# Fitting a helical minibinder to a carbohydrate-binding module

A binder that covers both oily and acidic surface has to bury the first without leaving the second short of polar partners. The site studied here, on a carbohydrate-binding module family 13 protein from *Sphaerobolus stellatus*, posed that problem across a patch of strands and loops.

Target sequence: MSLQPGTYNIINAKSGTALDLNDSEIDPIAGHPSHGGESQKWCLEQIFASQWTIRNVQSGGYLHVEGNEDGTSVTLSDVPFGWDIKPEQADPNEVRIYIPDTSTPINVDLADFGSTTSGTPVVIFKKWDGKNQIWRLQQVEI

Starting binder, 71 residues: SREARIRRRYERKKEPLNQEFIERLRPILEKAAAPGGMTLAELAAARQKLQREFEGRVKALKQEFRRAMAQ

This is the structural model for those sequences.
Amino acid sequence: MSLQPGTYNIINAKSGTALDLNDSEIDPIAGHPSHGGESQKWCLEQIFASQWTIRNVQSGGYLHVEGNEDGTSVTLSDVPFGWDIKPEQADPNEVRIYIPDTSTPINVDLADFGSTTSGTPVVIFKKWDGKNQIWRLQQVEI
Amino acid sequence: SREARIRRRYERKKEPLNQEFIERLRPILEKAAAPGGMTLAELAAARQKLQREFEGRVKALKQEFRRAMAQ
């Protein structure tokens, strides 16, 4: 069983909120209640092995981060960015989304310990056991 | 409209750049996965160099797009 290319909602395992565009230049990506709109649809395309691009259907931008410091907000870029997507356990659609090529694991994290609050920033953070760093990939129709 | 035409031109020019980035990154990743491939440091450096090149090329294209939109 392996992750398939396609379009997904990306749902935080702690909060149940979706990875979504945010109306903020400081924190341009956030958790928002799921609504099925294009701002919550992400196209996953495989580069090689566990490395994938993640592109927002509404904006056309690629999920991206500059640097590797804990708490750095994820953003969108016009240039593709490769994420290392790996299953947390047996389910290939329950994953962590890592920055590639780091000596210690750093992954995508819903801030404030996975708050359900609409607009909660999505950041990178060192890996720990919190479910706010685990994401459920739910394939959707375009 | 004029703005829509300019935006479509930008997106059409950006698409082959993004495809080229992916096509050039893939063999680097393939080499790193092979026995005797790359160290983590070598892989990170090769990825970063490619990323910076394409960020520069897309930045130049985006400046062209902004200039066209402002006219």
């Amino acid at each position: 069983m392996s992750l398939q290319p396609g379009t997904y909602n990306i749902i935080n395992a702690k909060s149940g909120t979706a990875l979504d565009l945010n109306d903020s230049e400081i924190d341009p990506i956030a958790g928002h209640p799921s609504h099925g709109g294009e701002s919550q649809k992400w196209c996953l395309e495989q580069i090689f092995a566990s490395q994938w691009t993640i592109r927002n259907v509404q904006s056309g931008g690629y999920l991206h981060v500059e640097g590797n410091e804990d708490g750095t907000s994820v953003t969108l870029s016009d240039v593709p960015f490769g994420w290392d997507i790996k299953p947390e356990q047996a389910d290939p659609n329950e994953v962590r989304i890592y920055i590639p090529d780091t000596s210690t694991p750093i992954n995508v994290d819903l801030a404030d310990f996975g708050s359900t609050t609409s607009g909660t920033p999505v950041v990178i953070f060192k890996k720990w056991d919190g479910k706010n760093q685990i994401w459920r990939l739910q394939q959707v129709e375009i | 409209s004029r703005e829509a035409r300019i935006r479509r031109r930008y997106e059409r020019k950006k698409e082959p750049l993004n495809q080229e980035f992916i096509e050039r990154l893939r063999p680097i990743l393939e080499k790193a996965a092979a026995p005797g491939g790359m160290t983590l440091a070598e892989l990170a450096a090769a990825r970063q160099k490619l990323q910076r090149e394409f960020e520069g090329r897309v930045k130049a294209l985006k400046q062209e797009f902004r200039r066209a939109m402002a006219q």

The binder's first helix lay across the target's Ile47, Phe48 and Pro80, its second reached Val79 and Asp101, and both met Asp78. Each mutant was made from the best design so far and compared with it. All structures and outcomes were computed, and none was measured in an experiment.

## Ile22→Thr/Glu55→Asp

This mutant was predicted to bind far worse. The binder's Ile22, in the first helix, had bridged the target's Ile47 and Pro80, whereas the smaller, polar threonine reached only Ile47. In the second helix, Glu55 had sat near the like charge of the target's Glu66, and aspartate merely grazed the target's His64 and Val79. Lost nonpolar contact was a plausible cause, but the swaps were not separated.

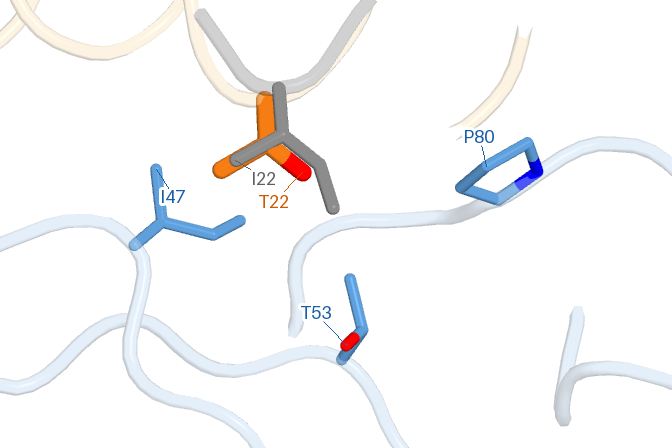
Ile22→Thr beside the target's Ile47, Thr53 and Pro80, with the old side chain gray, the new one orange and target residues blue. These views use one predicted model apiece and draw its polar contacts as dashes; the description keeps to bonds found in a majority of the models.

## Arg26→His

Arg26→His likely made the binder much looser. Like the arginine, histidine at this first-helix position hydrogen-bonded to the backbone of the target's Ile47 and rested against Phe48. The contacts therefore did not explain the loss, although arginine's length or positive charge may have mattered on this acidic target.

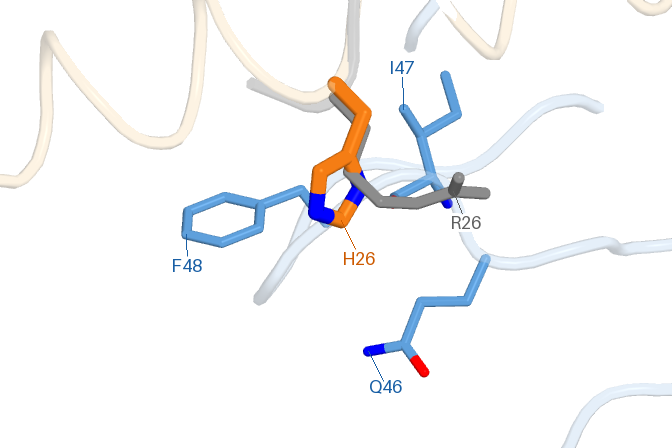
Arg26→His with the target's Gln46, Ile47 and Phe48.

## Leu29→Met

The Leu29→Met swap hurt predicted binding severely. The binder's Leu29 had nestled among the target's Ile47, Phe48 and Gln51, and with methionine the binder could not be placed reliably. Both side chains are nonpolar, which suggested that leucine's compact, branched shape mattered too.

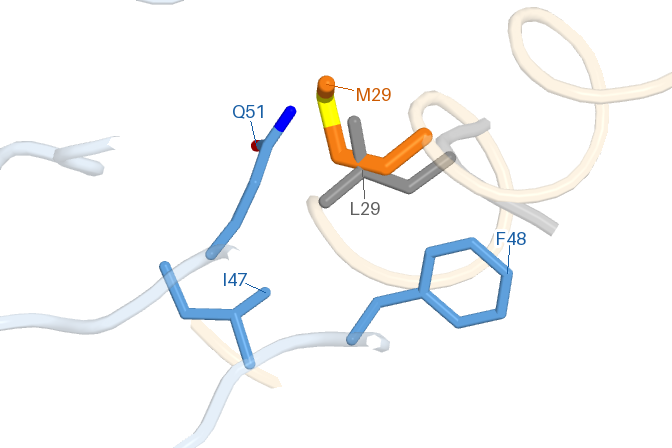
Leu29→Met with the target's Ile47, Phe48 and Gln51.

## Glu30→Gln

One would expect this mutant to bind about as tightly as the best design so far. Glutamate and glutamine at binder position 30 both leaned on the target's Phe48. The contact apparently needed no negative charge, but the swap brought no gain and was not kept.

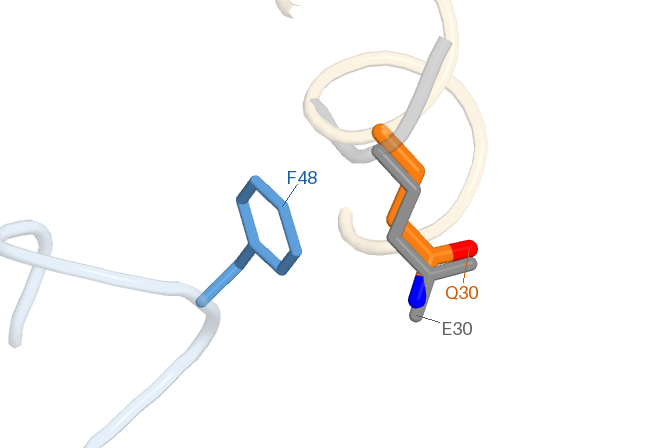
Glu30→Gln with the target's Phe48.

## Leu29→Pro/Lys62→Arg

Next to the best design so far, this mutant was predicted to bind far worse. No dependable arrangement of the complex emerged. Proline removed the leucine that met the target's Ile47, Phe48 and Gln51, and may also have distorted the first helix. The binder's Lys62 had formed a salt bridge with the target's Asp78, but whether arginine could substitute remained unknown.

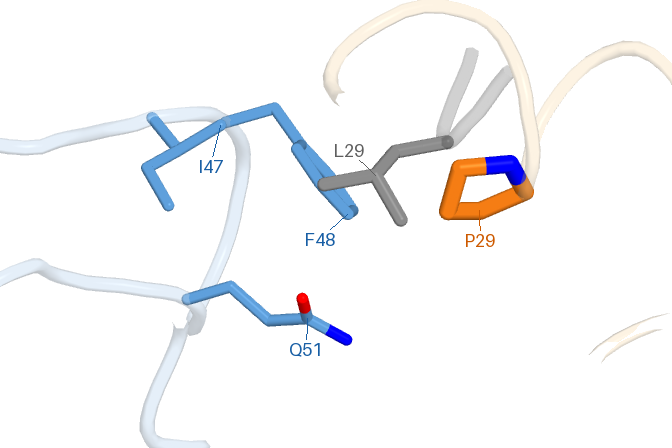
Leu29→Pro with the target's Ile47, Phe48 and Gln51.

## Phe21→Tyr/Ile22→Val

The modelled interface of this mutant was weaker. Tyrosine at binder position 21 preserved phenylalanine's contact with the target's Pro80. Valine at 22 still met the target's Ile47 but fell short of Pro80, as threonine had. The shorter side chain may have been responsible, though tyrosine's added hydroxyl could not be excluded.

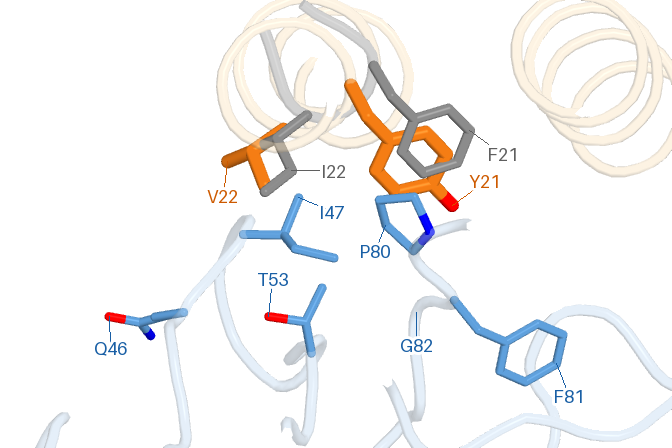
Phe21→Tyr/Ile22→Val amid target residues including Ile47, Thr53, Pro80 and Phe81.

## Leu29→Asn/Phe54→His

These swaps likely made the binder far looser. Its position on the target became uncertain. Asparagine put a polar amide where leucine had met the target's Ile47 and Phe48, while the binder's Phe54, in the second helix, had only brushed the target's Val79. The result fitted a need for leucine at 29, without clearing histidine of a part.

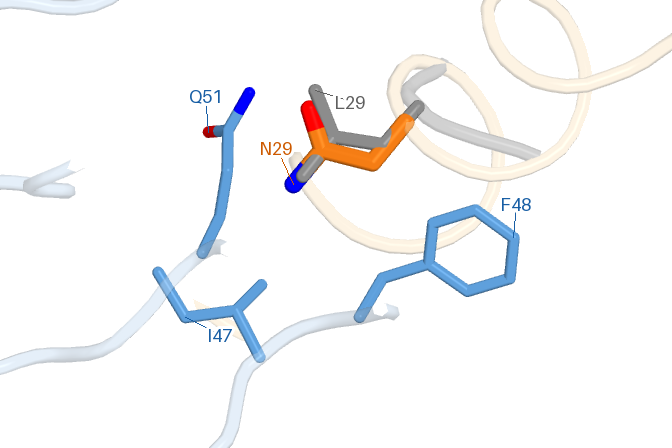
Leu29→Asn with the target's Ile47, Phe48 and Gln51, the mutant overlaid on the earlier design's pose.

## Asn18→Gln/Ala44→Arg

This pair of swaps helped predicted binding. Glutamine at 18, in the first helix, retained asparagine's contacts with the target's Tyr62 and Pro80 and its hydrogen bond to the Asp78 backbone. In the second helix, Ala44 had scarcely reached the target's Asp101, whereas arginine lay against it and hydrogen-bonded to its backbone. The binder's Gln51 also gained a hydrogen bond to the target's His64.

A long, positive donor plausibly suited the acidic loop, but neither swap was tested alone. Both were carried forward in the new best design so far.

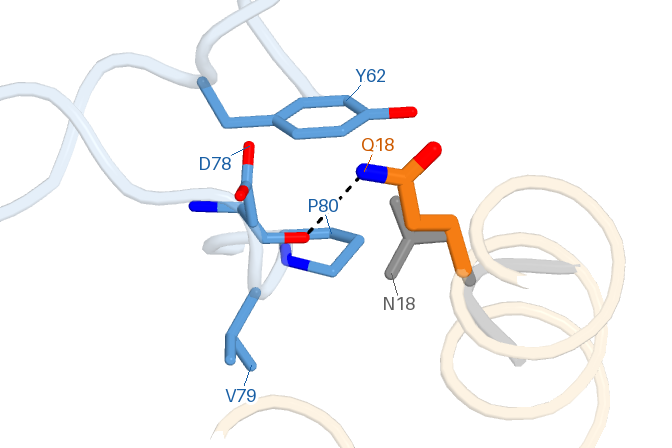
Asn18→Gln with the target's Tyr62, Asp78, Val79 and Pro80.

## Glu30→Lys/Arg47→Gln

One would expect this mutant to bind much more weakly. Lysine at binder position 30 still touched the target's Phe48. The binder's Arg47, in the second helix, had formed a salt bridge with the target's Asp101, hydrogen-bonded to its Gln51 and lain against Pro100. Neutral glutamine kept only a glancing contact with Asp101.

The binder's Arg44, Gln51 and Val58 also lost contacts, with the target's Asp101, His64 and Val79 respectively. Removing Arg47 seemed the likelier cause, although the charge reversal at 30 may have contributed.

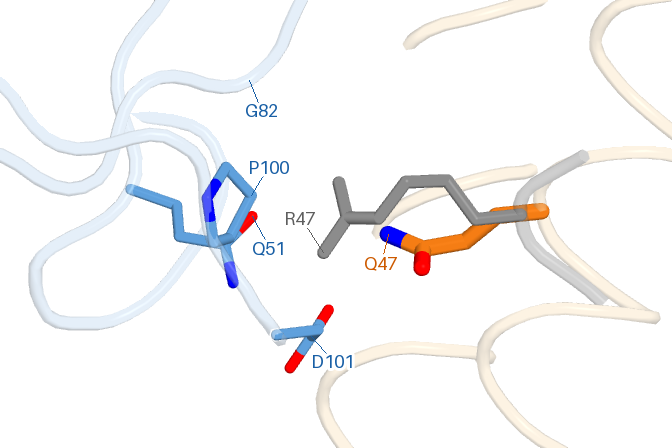
Arg47→Gln with the target's Gln51, Gly82, Pro100 and Asp101.

## Arg26→Met

Against the best design so far, Arg26→Met was predicted to bind far worse. Methionine touched the target's Ile47 but could not donate arginine's hydrogen bond to its backbone, and the binder's Leu25 lost contact with Ile47. Since histidine had kept that bond and also fared badly, the position seemed to need more of arginine's character than a donor alone.

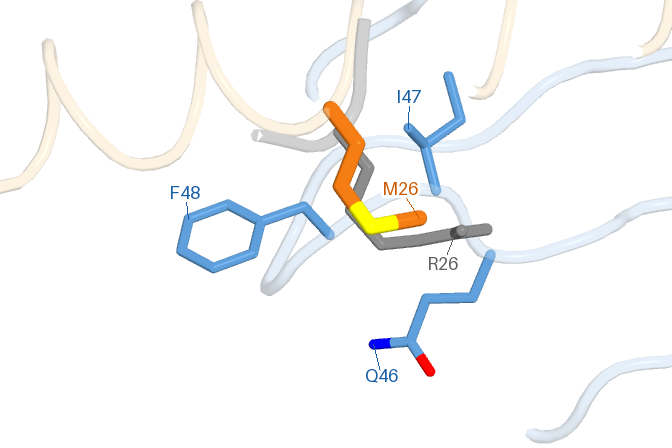
Arg26→Met with the target's Gln46, Ile47 and Phe48.

## Gln51→Arg

For this mutant, the computed interface was stronger. The binder's Gln51, in the second helix, had hydrogen-bonded to the target's His64. Arginine kept that bond, added others to Ser77 and the backbones of Val79 and Pro80, and lay along His64 and Val79. The binder's Phe54 also settled against Val79, although its Tyr10 lost a hydrogen bond to the target's Asp78 and its Ile22 left the target's Thr53.

Arginine's long stem and broad guanidinium donor apparently suited this cluster of acceptors. The mutant became the best design so far.

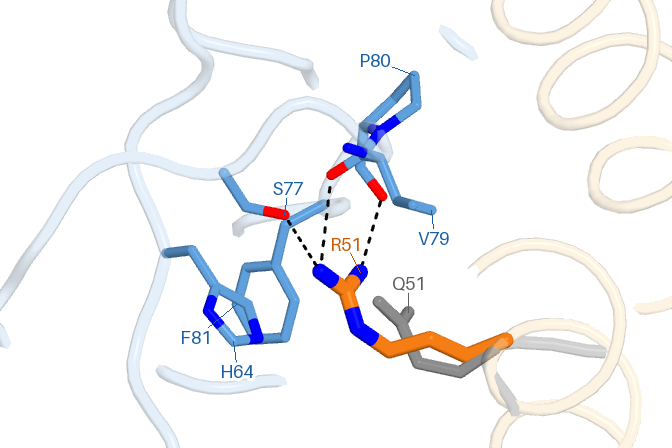
Gln51→Arg with the target's His64, Ser77, Val79, Pro80 and Phe81.

## Glu30→Gln/Leu43→Val

These swaps likely left the binder neither tighter nor looser. Glutamine at 30 again rested on the target's Phe48, and valine at 43, in the second helix, maintained leucine's contact with the target's Asp101. Both positions seemed to tolerate conservative changes, and neither swap was kept.

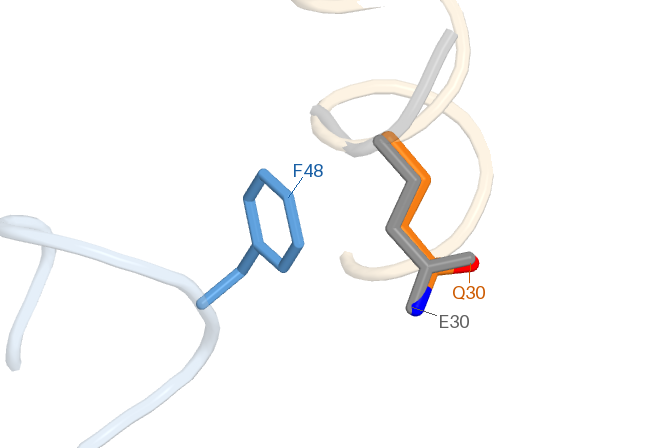
Glu30→Gln with the target's Phe48.

## Leu40→Pro/Gly56→Val

This combination was roughly neutral for predicted binding and was not adopted. The binder's Leu40 had touched the target's Asp101 and Ser103, while proline touched Thr102 and Ser103. Binder position 56 made no consistent contact as either glycine or valine.

The binder's Arg47 gave up its hydrogen bond to the target's Gln51, bonded instead to the Gly82 backbone, and settled against Phe81 and Asp101. The binder's Leu25 left the target's Ile47. Gains and losses may have cancelled.

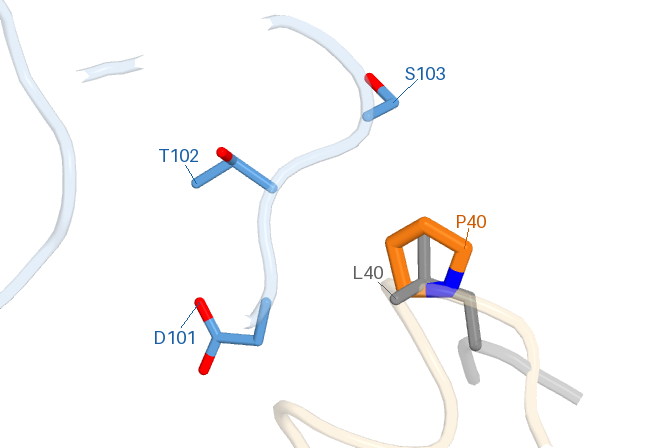
Leu40→Pro with the target's Asp101, Thr102 and Ser103.

## Gln18→Leu/Arg44→Leu

One would expect this mutant to bind more weakly. Leucine at binder position 18 kept the target's Pro80 but lost Tyr62 and the hydrogen bond to the Asp78 backbone. Leucine at 44 lost arginine's bond to the target's Asp101 backbone and hardly reached that residue. The binder's Lys14 and Phe54 also lost packing against the target's Asp78 and Val79. Each swap removed a donor, so either could have been costly.

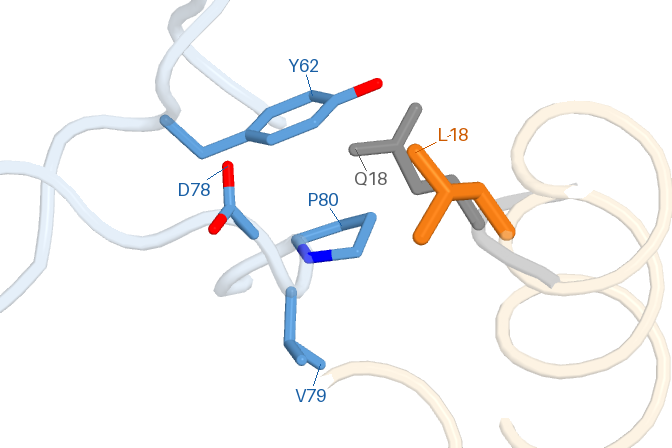
Gln18→Leu with the target's Tyr62, Asp78, Val79 and Pro80.

## Gln18→Met

Compared with the best design so far, Gln18→Met was predicted to bind worse. Methionine, like leucine, retained only the target's Pro80, giving up Tyr62 and the Asp78 backbone bond. Because methionine is close to glutamine in size, this single swap suggested that the amide was what counted.

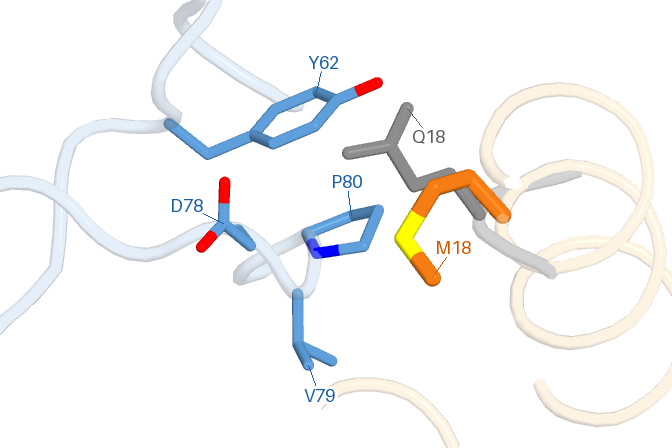
Gln18→Met with the target's Tyr62, Asp78, Val79 and Pro80.

## Leu40→Pro

The modelled interface of this mutant was about as strong as before, and the swap was not kept. Proline again traded the target's Asp101 for Thr102 while retaining Ser103, and the changes at the binder's Arg47 and Leu25 recurred without Gly56→Val. Position 40 lay at the start of the second helix, where proline's inability to donate a backbone hydrogen bond probably cost little.

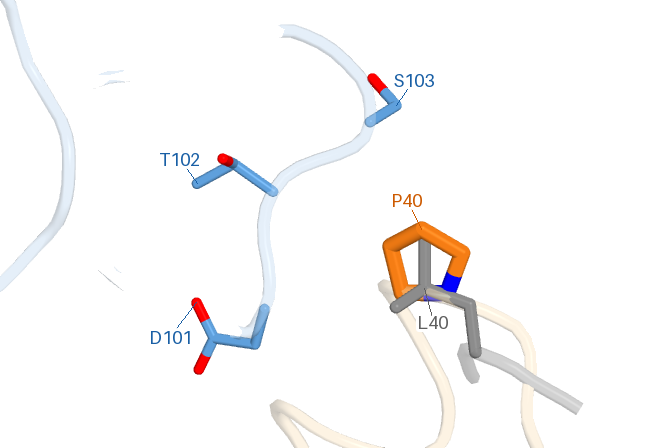
Leu40→Pro with the target's Asp101, Thr102 and Ser103.

## Gln18→Met/Phe21→Lys

These swaps likely made the binder much looser. The complex could not be modelled with confidence. Methionine removed the amide at binder position 18, and lysine replaced a ring that had covered the target's Val79 and Pro80. Since Gln18→Met alone had been less damaging, Phe21→Lys appeared to add to the harm, perhaps by putting a charge on a nonpolar patch.

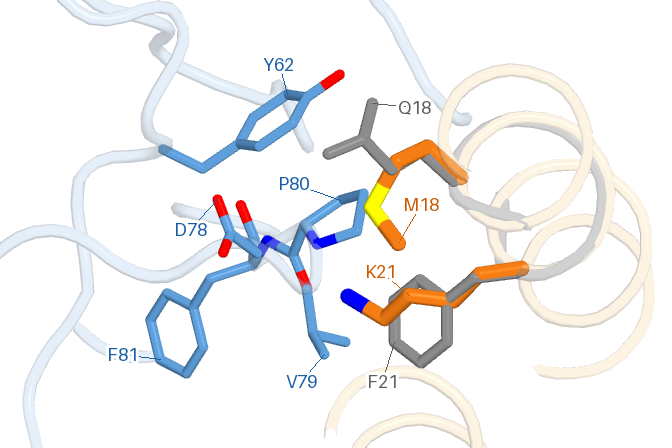
Gln18→Met/Phe21→Lys near the target's Tyr62, Asp78, Val79 and Pro80, the mutant overlaid on the earlier design's pose.

## Ile22→Leu/Arg51→Glu

This pair hurt predicted binding greatly. Leucine at binder position 22 kept the target's Ile47 and Pro80 and added Thr53. Glutamate at 51 lost arginine's bonds to the target's His64, Ser77, Val79 and Pro80, and only skimmed Phe81. The binder's Phe54 left Val79, though its Tyr10 regained a bond to the target's Asp78. Placing a carboxylate among acceptors was the more plausible cause, but the swaps were not separated.

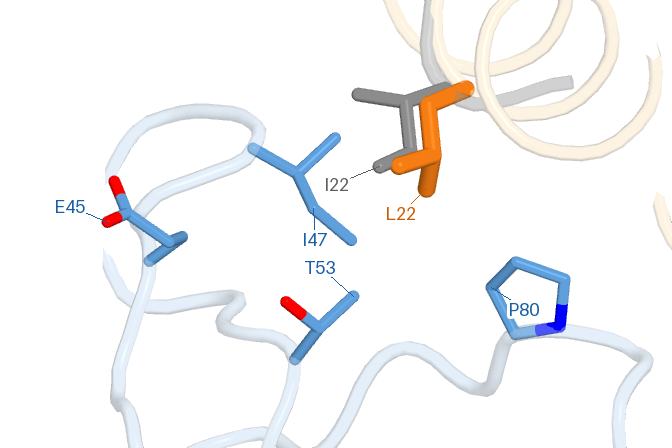
Ile22→Leu with the target's Glu45, Ile47, Thr53 and Pro80.

## Glu30→Pro/Leu40→Asn

One would expect this mutant to bind less tightly. Proline at binder position 30 met the target's Asp101 instead of Phe48, and asparagine at 40 lost the target's Ser103 and only grazed Asp101. The binder's Ile22 and Leu25 left the target's Ile47, and its Ala33 left Phe48. In exchange, its Arg26 lay against both those residues and its Arg44 formed a salt bridge with Asp101. Proline may have displaced the first helix, although asparagine's share was unknown.

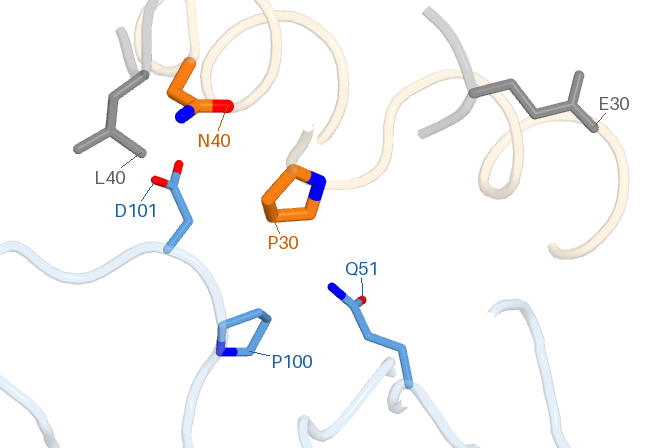
Glu30→Pro/Leu40→Asn near the target's Gln51, Pro100 and Asp101, with the old binder overlaid on the new pose.

## What the target wants from a binder

The best design overall carried Asn18→Gln/Ala44→Arg/Gln51→Arg. Its interface was modelled with confidence, and it was predicted to bind far better than the starting design.

Final sequence: SREARIRRRYERKKEPLQQEFIERLRPILEKAAAPGGMTLAELRAARQKLRREFEGRVKALKQEFRRAMAQ

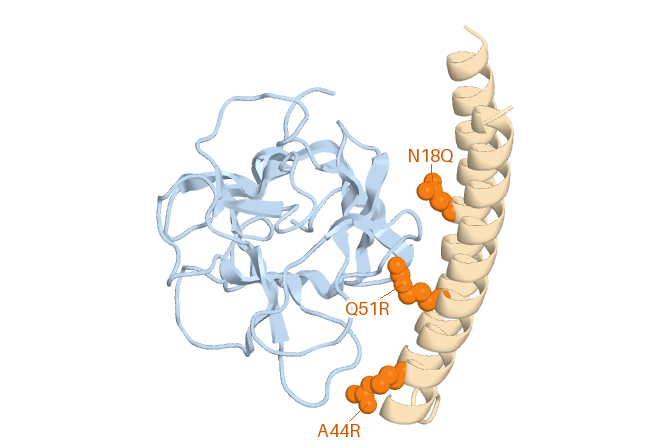
The whole final complex, with the target pale blue, the binder pale orange and the side chains that differ from the start as orange spheres.

On the first helix, the predictions favored nonpolar side chains of the right shape: Leu29 against the target's Ile47 and Phe48, an aromatic ring at 21 over Val79 and Pro80, and probably a residue at 22 large enough to span Ile47 and Pro80. They also favored an amide at 18 for the target's Asp78 backbone and arginine at 26 beside the Ile47 backbone.

On the second helix, they favored long, positive hydrogen-bond donors. The clearest case was the binder's Arg51, facing the target's His64, Ser77 and the Val79 and Pro80 backbones. Its Arg44 and Arg47, at the target's Asp101, were supported only by double mutants. The binder's Lys14 and Lys62 paired with the target's Asp78, but their worth was never isolated.

Glutamine at binder position 30, proline at 40, and valine at 43 or 56 appeared to be tolerated. The predictions argued against replacing Leu29 or Arg26 and against nonpolar residues at 18. With less certainty, they also disfavored a charge at 21, an acid at 51 and proline within the first helix.